User: A phenylalanine in a target loop meets all three helices of this 94-residue minibinder. The target is a DNA transformation protein from Alphaproteobacteria, possibly just one domain.

Target sequence: MSISDADIAFAKELFAPLGGVTHRKMFGGICLYRDGDIFALVSSEGQIYLKALGNVASTMADDGSSQFHNMPYWSLPDSALDDPEAACDLARISMASLS

Starting binder: SLNAEVKFSKKEKKELVKKMKVALKVVKAFIKKMEKEGKEEKKEELEDLKADYKYAVKIFDRFSKGDGILIQAELDAVAMLIAYKDPVLAKAAQ

Structure prediction before any mutation:
């Protein structure tokens, strides 16, 4: 199964306020980049994960986000799915944790 | 940058190798199913998946035998491989 065009559009629109968002398709899902640096992935089933480390990752875990296996990707809270301002704020915070 | 190296501990490497192996079997099985069904409208999707599979097998072979290093572009591909049809991810998406 591949991610639908609707799911791609949804994810791109959700994070559009960040500016400079591009994507790459692979394995039926997408990787999301800001200015060429990966910040999120979306699975073939449509689940969005943010790349995060350190205290940000711990906070996301405490708030109920699932870690994608042992990789530094944490599920986007459901509360952010219909709130682009909140989703982008969290994405900015999670990207900052990578530096 | 896509060329940055990411090093995994011995424990993390063993766990990732196990997950990659399972995911590769799932993708291979799905490729075989799509080939058997032979649907014309799925032809491009099938060829894309086969190319992704071949790339991931090369990464798996090198990573499993090596010292636990992936470059960022390879890590991106590995993350997407593991996400493909993963029952845990499917459940979390509900």
């Amino acid at each position: 199964m591949s991610i639908s065009d609707a799911d791609i559009a949804f994810a791109k629109e959700l994070f559009a306020p960040l500016g400079g968002v591009t994507h790459r398709k692979m394995f039926g899902g997408i990787c999301l980049y800001r200015d060429g640096d990966i910040f999120a992935l979306v699975s073939s089933e449509g689940q969005i994960y943010l790349k995060a480390l350190g205290n940000v990752a711990s906070t996301m875990a405490d708030d109920g986000s699932s870690q994608f296996h042992n990789m530094p990707y944490w599920s986007l809270p459901d509360s952010a799915l219909d709130d682009p301002e909140a989703a982008c704020d969290l994405a900015r915070i999670s990207m900052a944790s990578l530096s | 940058s896509l060329n940055a190296e990411v090093k995994f501990s011995k424990k993390e490497k063993k766990e990732l190798v196990k997950k990659m192996k399972v995911a590769l079997k799932v993708v291979k099985a799905f490729i075989k199913k799509m080939e058997k069904e032979g649907k014309e409208e799925k032809k491009e999707e099938l060829e894309d998946l086969k190319a992704d599979y071949k790339y991931a097998v090369k990464i798996f072979d090198r990573f499993s035998k090596g010292d636990g290093i992936l470059i960022q572009a390879e890590l991106d591909a590995v993350a997407m491989l593991i996400a493909y049809k993963d029952p845990v991810l499917a459940k979390a998406a509900q």

How does the binder sit?

Reply: Its third helix supplies most contacts, with Met80 lying against the target's Met26, Phe27, Cys31 and Leu41. All structures and outcomes here are computed, so real binding may differ.

User: The first round changes the binder's Asp76 to Glu and Ala83 to Leu, both in helix 3. What happens?

Reply: Predicted affinity increases greatly, and both changes carry forward. Glu76 keeps the hydrogen bond to the target's Tyr33 and reaches Cys31, while Leu83 adds the target's Tyr49 to Ser43 and Phe68. Longer side chains may fill the interface better, though this round cannot divide the credit.

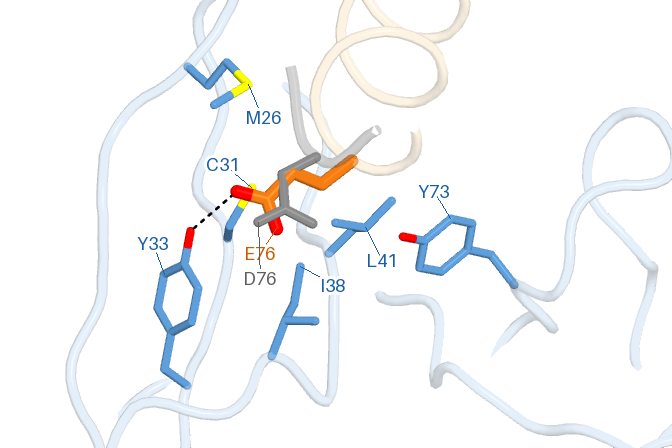
Asp76 to Glu near the target's Cys31, Tyr33 and Ile38, with the old side chain gray, the new orange and target residues blue. Only one of the repeated predictions is pictured each time, with dashes for its possible hydrogen bonds; the text goes by what most predictions agree on, which may be fewer bonds.

User: And Glu76 to Asn?

Reply: It ranks lower, so Glu stays. The shorter, neutral Asn loses the target's Cys31 and Tyr33 and hydrogen-bonds to Tyr73 instead, a trade that may matter in this particular design.

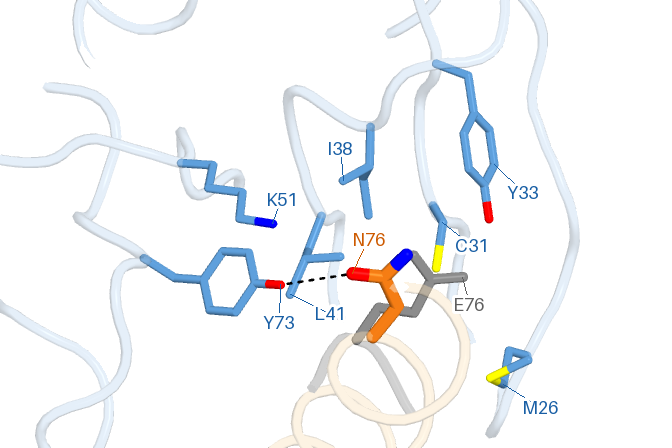
Glu76 to Asn, with the target's Tyr33, Ile38 and Tyr73.

User: What about Ala79 to Tyr, in helix 3, with Leu83 to Ala?

Reply: The pair is strongly disfavored by the calculation and is dropped. Tyr79 reaches the target's Pro72, but Ala83 loses Ser43 and Tyr49, and the binder shifts. Either change could be responsible.

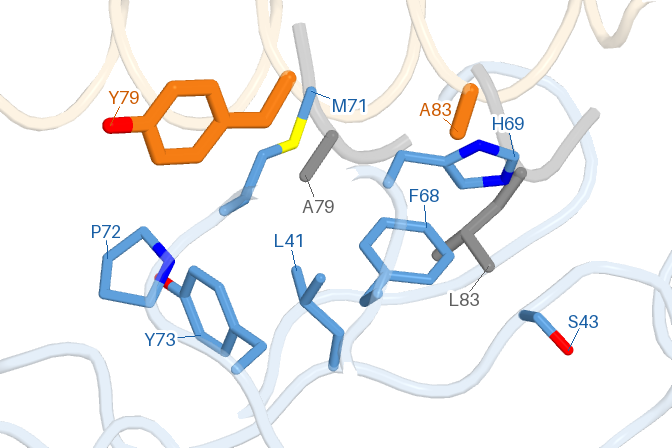
Ala79 to Tyr and Leu83 to Ala, with the target's Ser43, Phe68 and Pro72.

User: Phe30 to Trp, in helix 1?

Reply: This is expected to reduce affinity, so Phe remains. Both rings touch the target's Met1, but the binder's Glu45 loses its hold on that residue. The bulkier ring may disturb its neighbors.

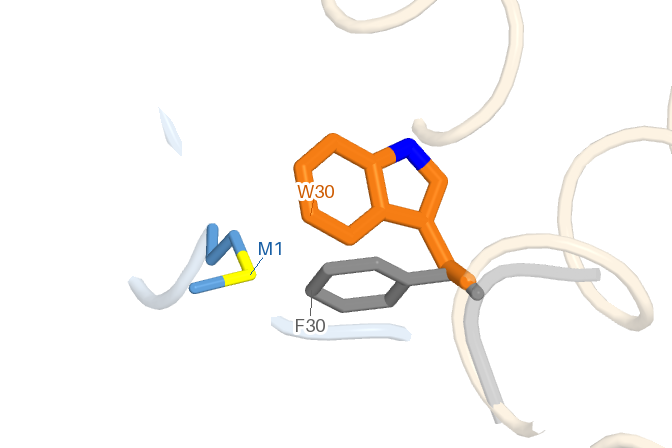
Phe30 to Trp beside the target's Met1.

User: Pro87 to Asp, in helix 3?

Reply: The calculation favors it, and it joins the best design so far. Asp keeps proline's contacts with the target's Met1 and Glu45 and adds hydrogen bonds to that chain's Ser44–Glu45 loop, despite the nearby negative charge. The binder's Asp86 also bonds to the target's His69. The benefit could come from these bonds or simply from removing a proline from a helix.

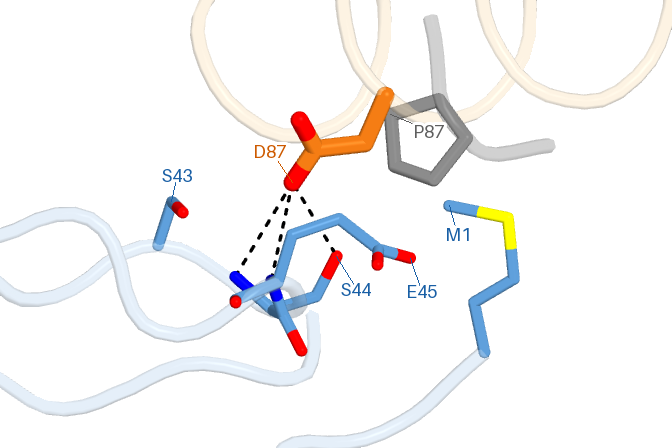
Pro87 to Asp, with the target's Met1, Ser44 and Glu45.

User: How does Ala79 to Tyr fare alone?

Reply: The variant is expected to be a stronger binder, and Tyr79 is kept. Alanine touches the target's Met71 and Tyr73, and the ring extends to Pro72 as well, plausibly covering more of that surface. This points to Leu83 to Ala as the trouble in the earlier pair.

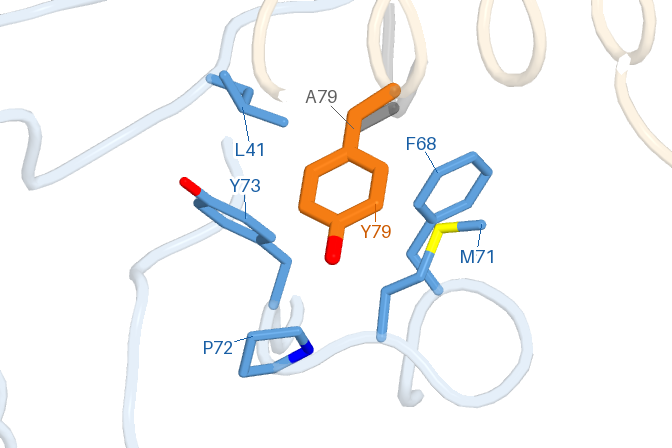
Ala79 to Tyr, with the target's Met71, Pro72 and Tyr73.

User: Tyr55 to Arg, in helix 2?

Reply: Predicted affinity is about the same, so Tyr stays. Neither side chain makes lasting contact with the target, which probably explains the indifference.

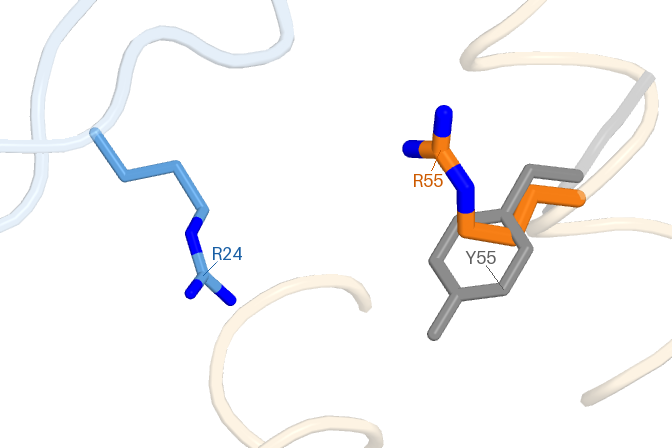
Tyr55 to Arg, shown with the target's Arg24.

User: Tyr53 to Trp, in that same helix?

Reply: It ranks about level and is not adopted. Both rings only graze the target's Phe27, so the larger one finds nothing new.

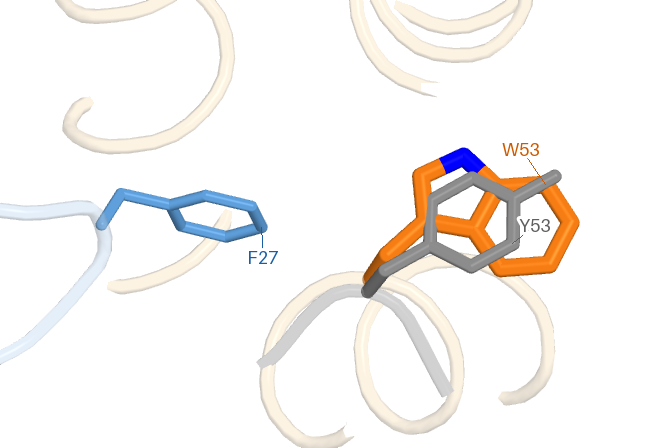
Tyr53 to Trp near the target's Phe27.

User: Lys91 to Arg, in helix 3?

Reply: The calculation shows no clear preference, and Lys remains. Arg keeps the contact with the target's Met1 and adds a salt bridge to the target's Glu45. If exposed to water, such a pair may gain little over staying hydrated.

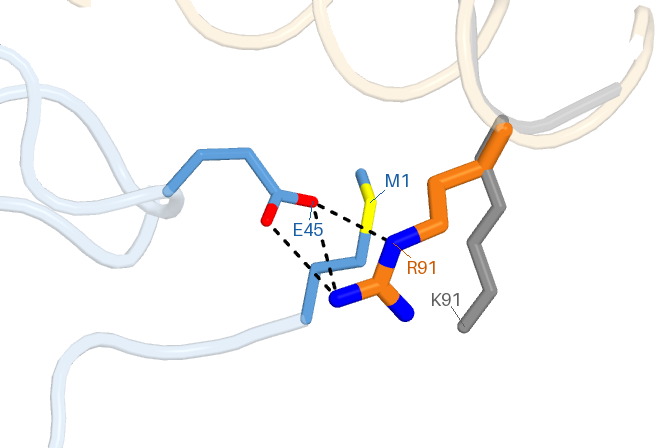
Lys91 to Arg, with the target's Met1 and Glu45.

User: And Lys91 to Phe?

Reply: Affinity is expected to hold steady, and Lys again stays. Phe rests against the target's Met1 just as Lys does, suggesting this contact accepts either a ring or a long charged chain.

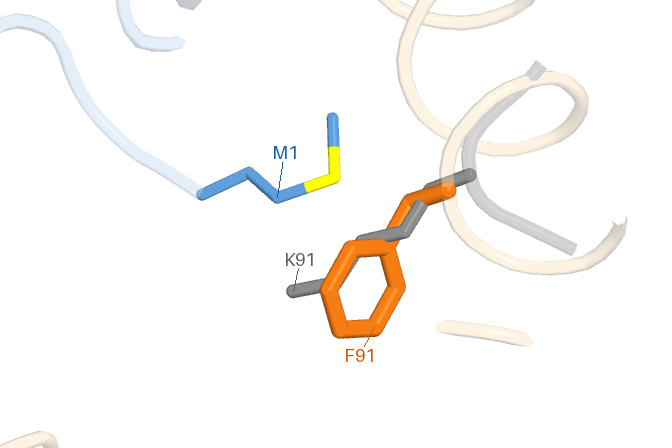
Lys91 to Phe beside the target's Met1.

User: What if Met80 and Leu83 both change to Phe?

Reply: Predicted affinity decreases sharply, so neither is kept. Phe80 has the same neighbors as methionine, while Phe83 trades the target's Ser43 for Leu41. The binder's Tyr84 and Asp87 also lose contacts with the target's Ser44. Rigid rings may crowd the center of the interface, but neither can be blamed individually.

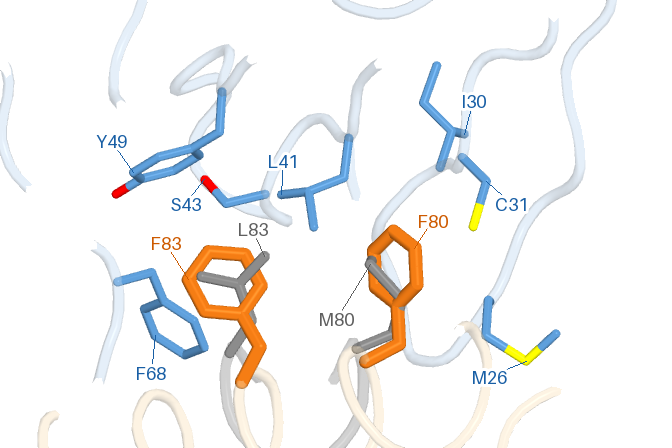
Met80 to Phe and Leu83 to Phe, with the target's Met26, Leu41, Tyr49 and Phe68.

User: Tyr79 to Arg?

Reply: It ranks about the same, leaving Tyr in place. Arg also spans the target's Met71, Pro72 and Tyr73, although it approaches the positive Lys51 there. Reach seems to matter more than aromatic character.

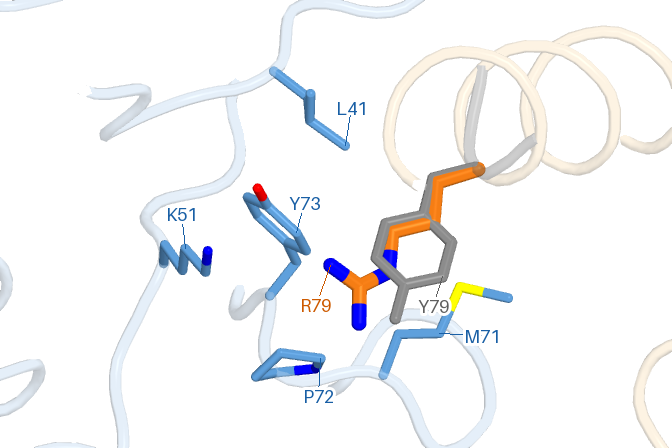
Tyr79 to Arg, with the target's Lys51, Met71, Pro72 and Tyr73.

User: Glu76 to Asn together with Leu83 to Ala?

Reply: This is expected to be a much weaker binder and is set aside. Asn76 still hydrogen-bonds to the target's Tyr33 but lies less snugly against it. Ala83 again gives up the target's Ser43 and Tyr49, probably leaving a gap that leucine fills.

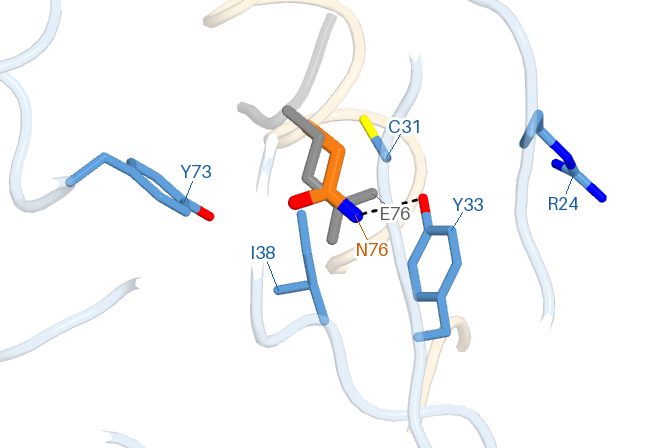
Glu76 to Asn, with the target's Tyr33 and Ile38.

User: Tyr84 to Phe, in helix 3, with Asp87 to Ala?

Reply: Predicted affinity hardly moves, and neither carries forward. Phe84 retains the target's Met1, Phe27 and Ser44, while Ala87 loses the hydrogen bonds to Ser44. Unless the changes offset each other, those bonds are dispensable, and the earlier gain may owe more to removing proline.

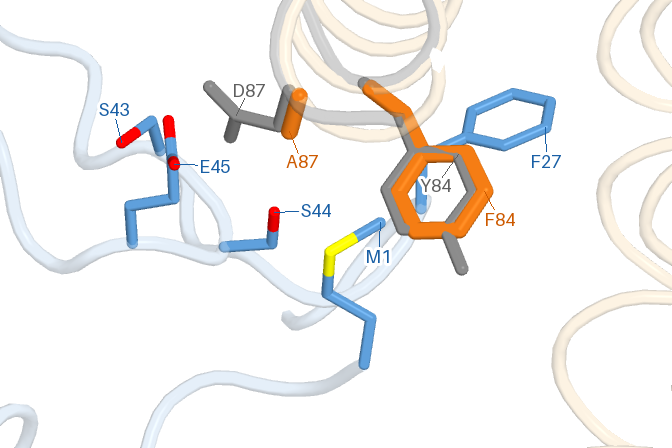
Tyr84 to Phe and Asp87 to Ala, with the target's Met1, Phe27, Ser44 and Glu45.

User: Ala56 to Met, in helix 2?

Reply: The calculation rates it about equal, so Ala stays. Both touch the target's Phe27, and the longer chain finds no further partner.

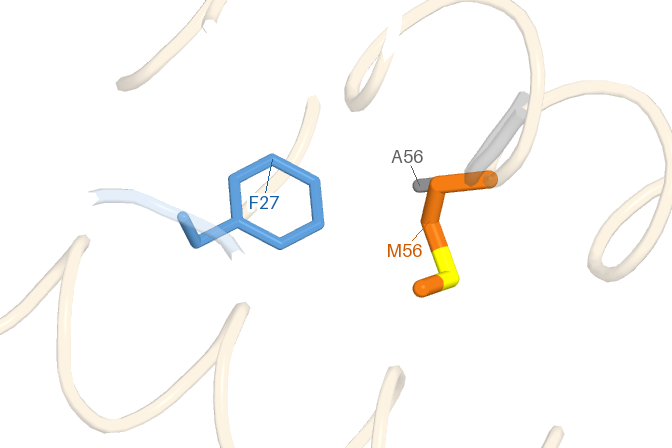
Ala56 to Met beside the target's Phe27.

User: What does Glu76 to Asn do alone in the best design so far?

Reply: This time it ranks about level, and Glu is retained. Asn loses the target's Tyr33, hydrogen bond included, and keeps Ile38. The contacts do not clearly explain why it costs less than before. Its neutrality does suggest that losing Leu83 drives the large drop when the two are paired.

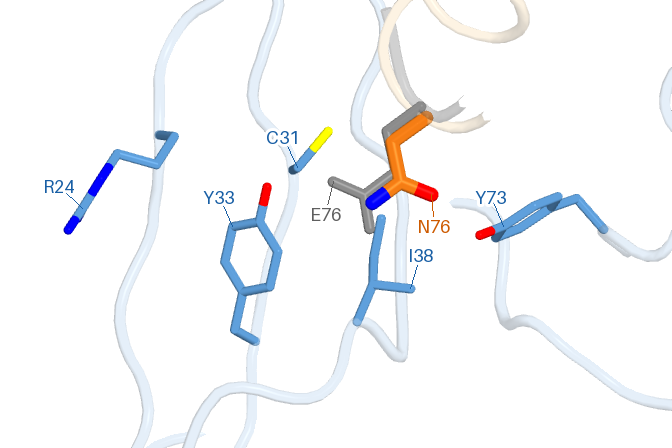
Glu76 to Asn, with the target's Cys31, Tyr33 and Ile38.

User: Glu76 to Arg with Tyr84 to Phe?

Reply: No real shift in affinity is expected, so the pair is not adopted. Arg76 keeps the hydrogen bond to the target's Tyr33 and touches Cys31 and Ile38, while Phe84 preserves tyrosine's contacts. Position 76 apparently accepts either charge.

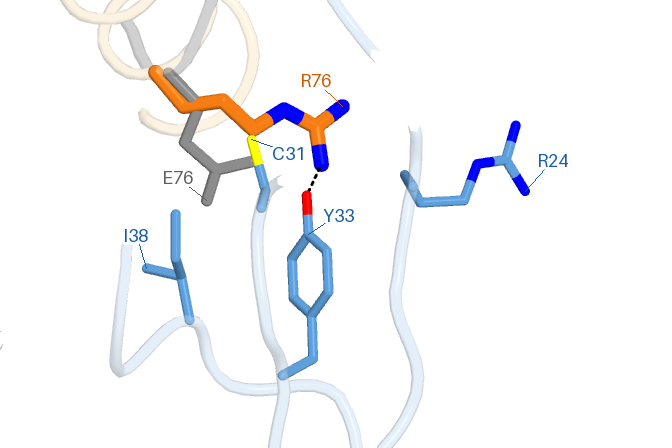
Glu76 to Arg, with the target's Cys31, Tyr33 and Ile38.

User: Phe30 to Leu with Tyr53 to Phe?

Reply: The pair ranks far lower and is dropped, with no reliable placement of the binder predicted. The original residues only brush the target's Met1 and Phe27, respectively, so contacts do not explain this. They may support the binder's own fold.

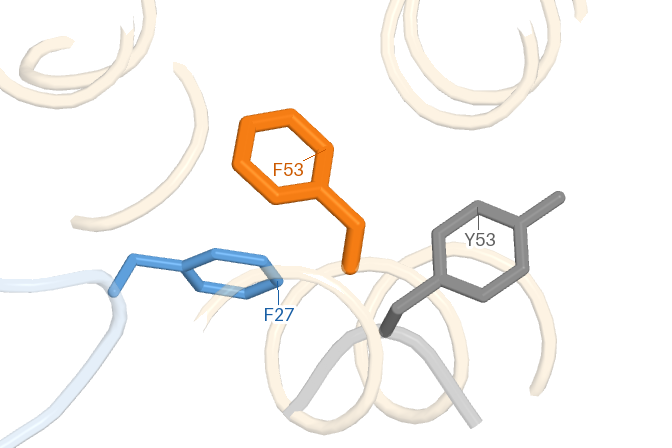
Tyr53 to Phe near the target's Phe27, with the variant overlaid on the earlier design's pose.

User: Which design is best overall?

Reply: The one with Asp76 to Glu, Ala79 to Tyr, Ala83 to Leu and Pro87 to Asp. It ranks far above the start, and its interface is predicted with confidence.

Final binder: SLNAEVKFSKKEKKELVKKMKVALKVVKAFIKKMEKEGKEEKKEELEDLKADYKYAVKIFDRFSKGDGILIQAELEAVYMLILYKDDVLAKAAQ

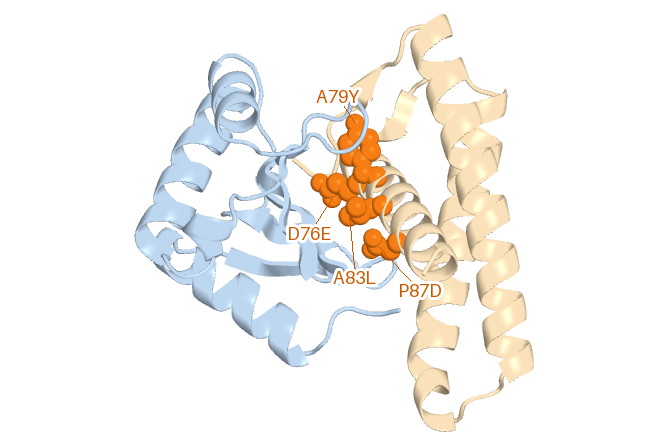
The whole final complex, with the target pale blue, the binder pale orange and side chains that differ from the start as orange spheres.

User: What does this target want from a binder?

Reply: The predictions favor a helix with fitted, largely nonpolar side chains at its center. Leu83, against the target's Ser43, Tyr49 and Phe68, has the clearest support. Met80 covers the patch from Met26 to Cys31 and Leu41, and position 79 suits a long side chain, Tyr or Arg, across Met71 to Tyr73. The binder's Leu49, Asp52, Ala56, Leu81 and an aromatic residue at 84 surround the target's Phe27.

The polar positions look more forgiving. Glu is a sound choice at 76, beside the target's Tyr33, and Asp outranks Pro at 87, though its hydrogen bonds may be optional. Extra bulk at 53 or 56, or a salt bridge from 91, brings no predicted gain. The calculations argue against Ala at 83, Phe at both 80 and 83, Trp at 30, and Leu30 combined with Phe53.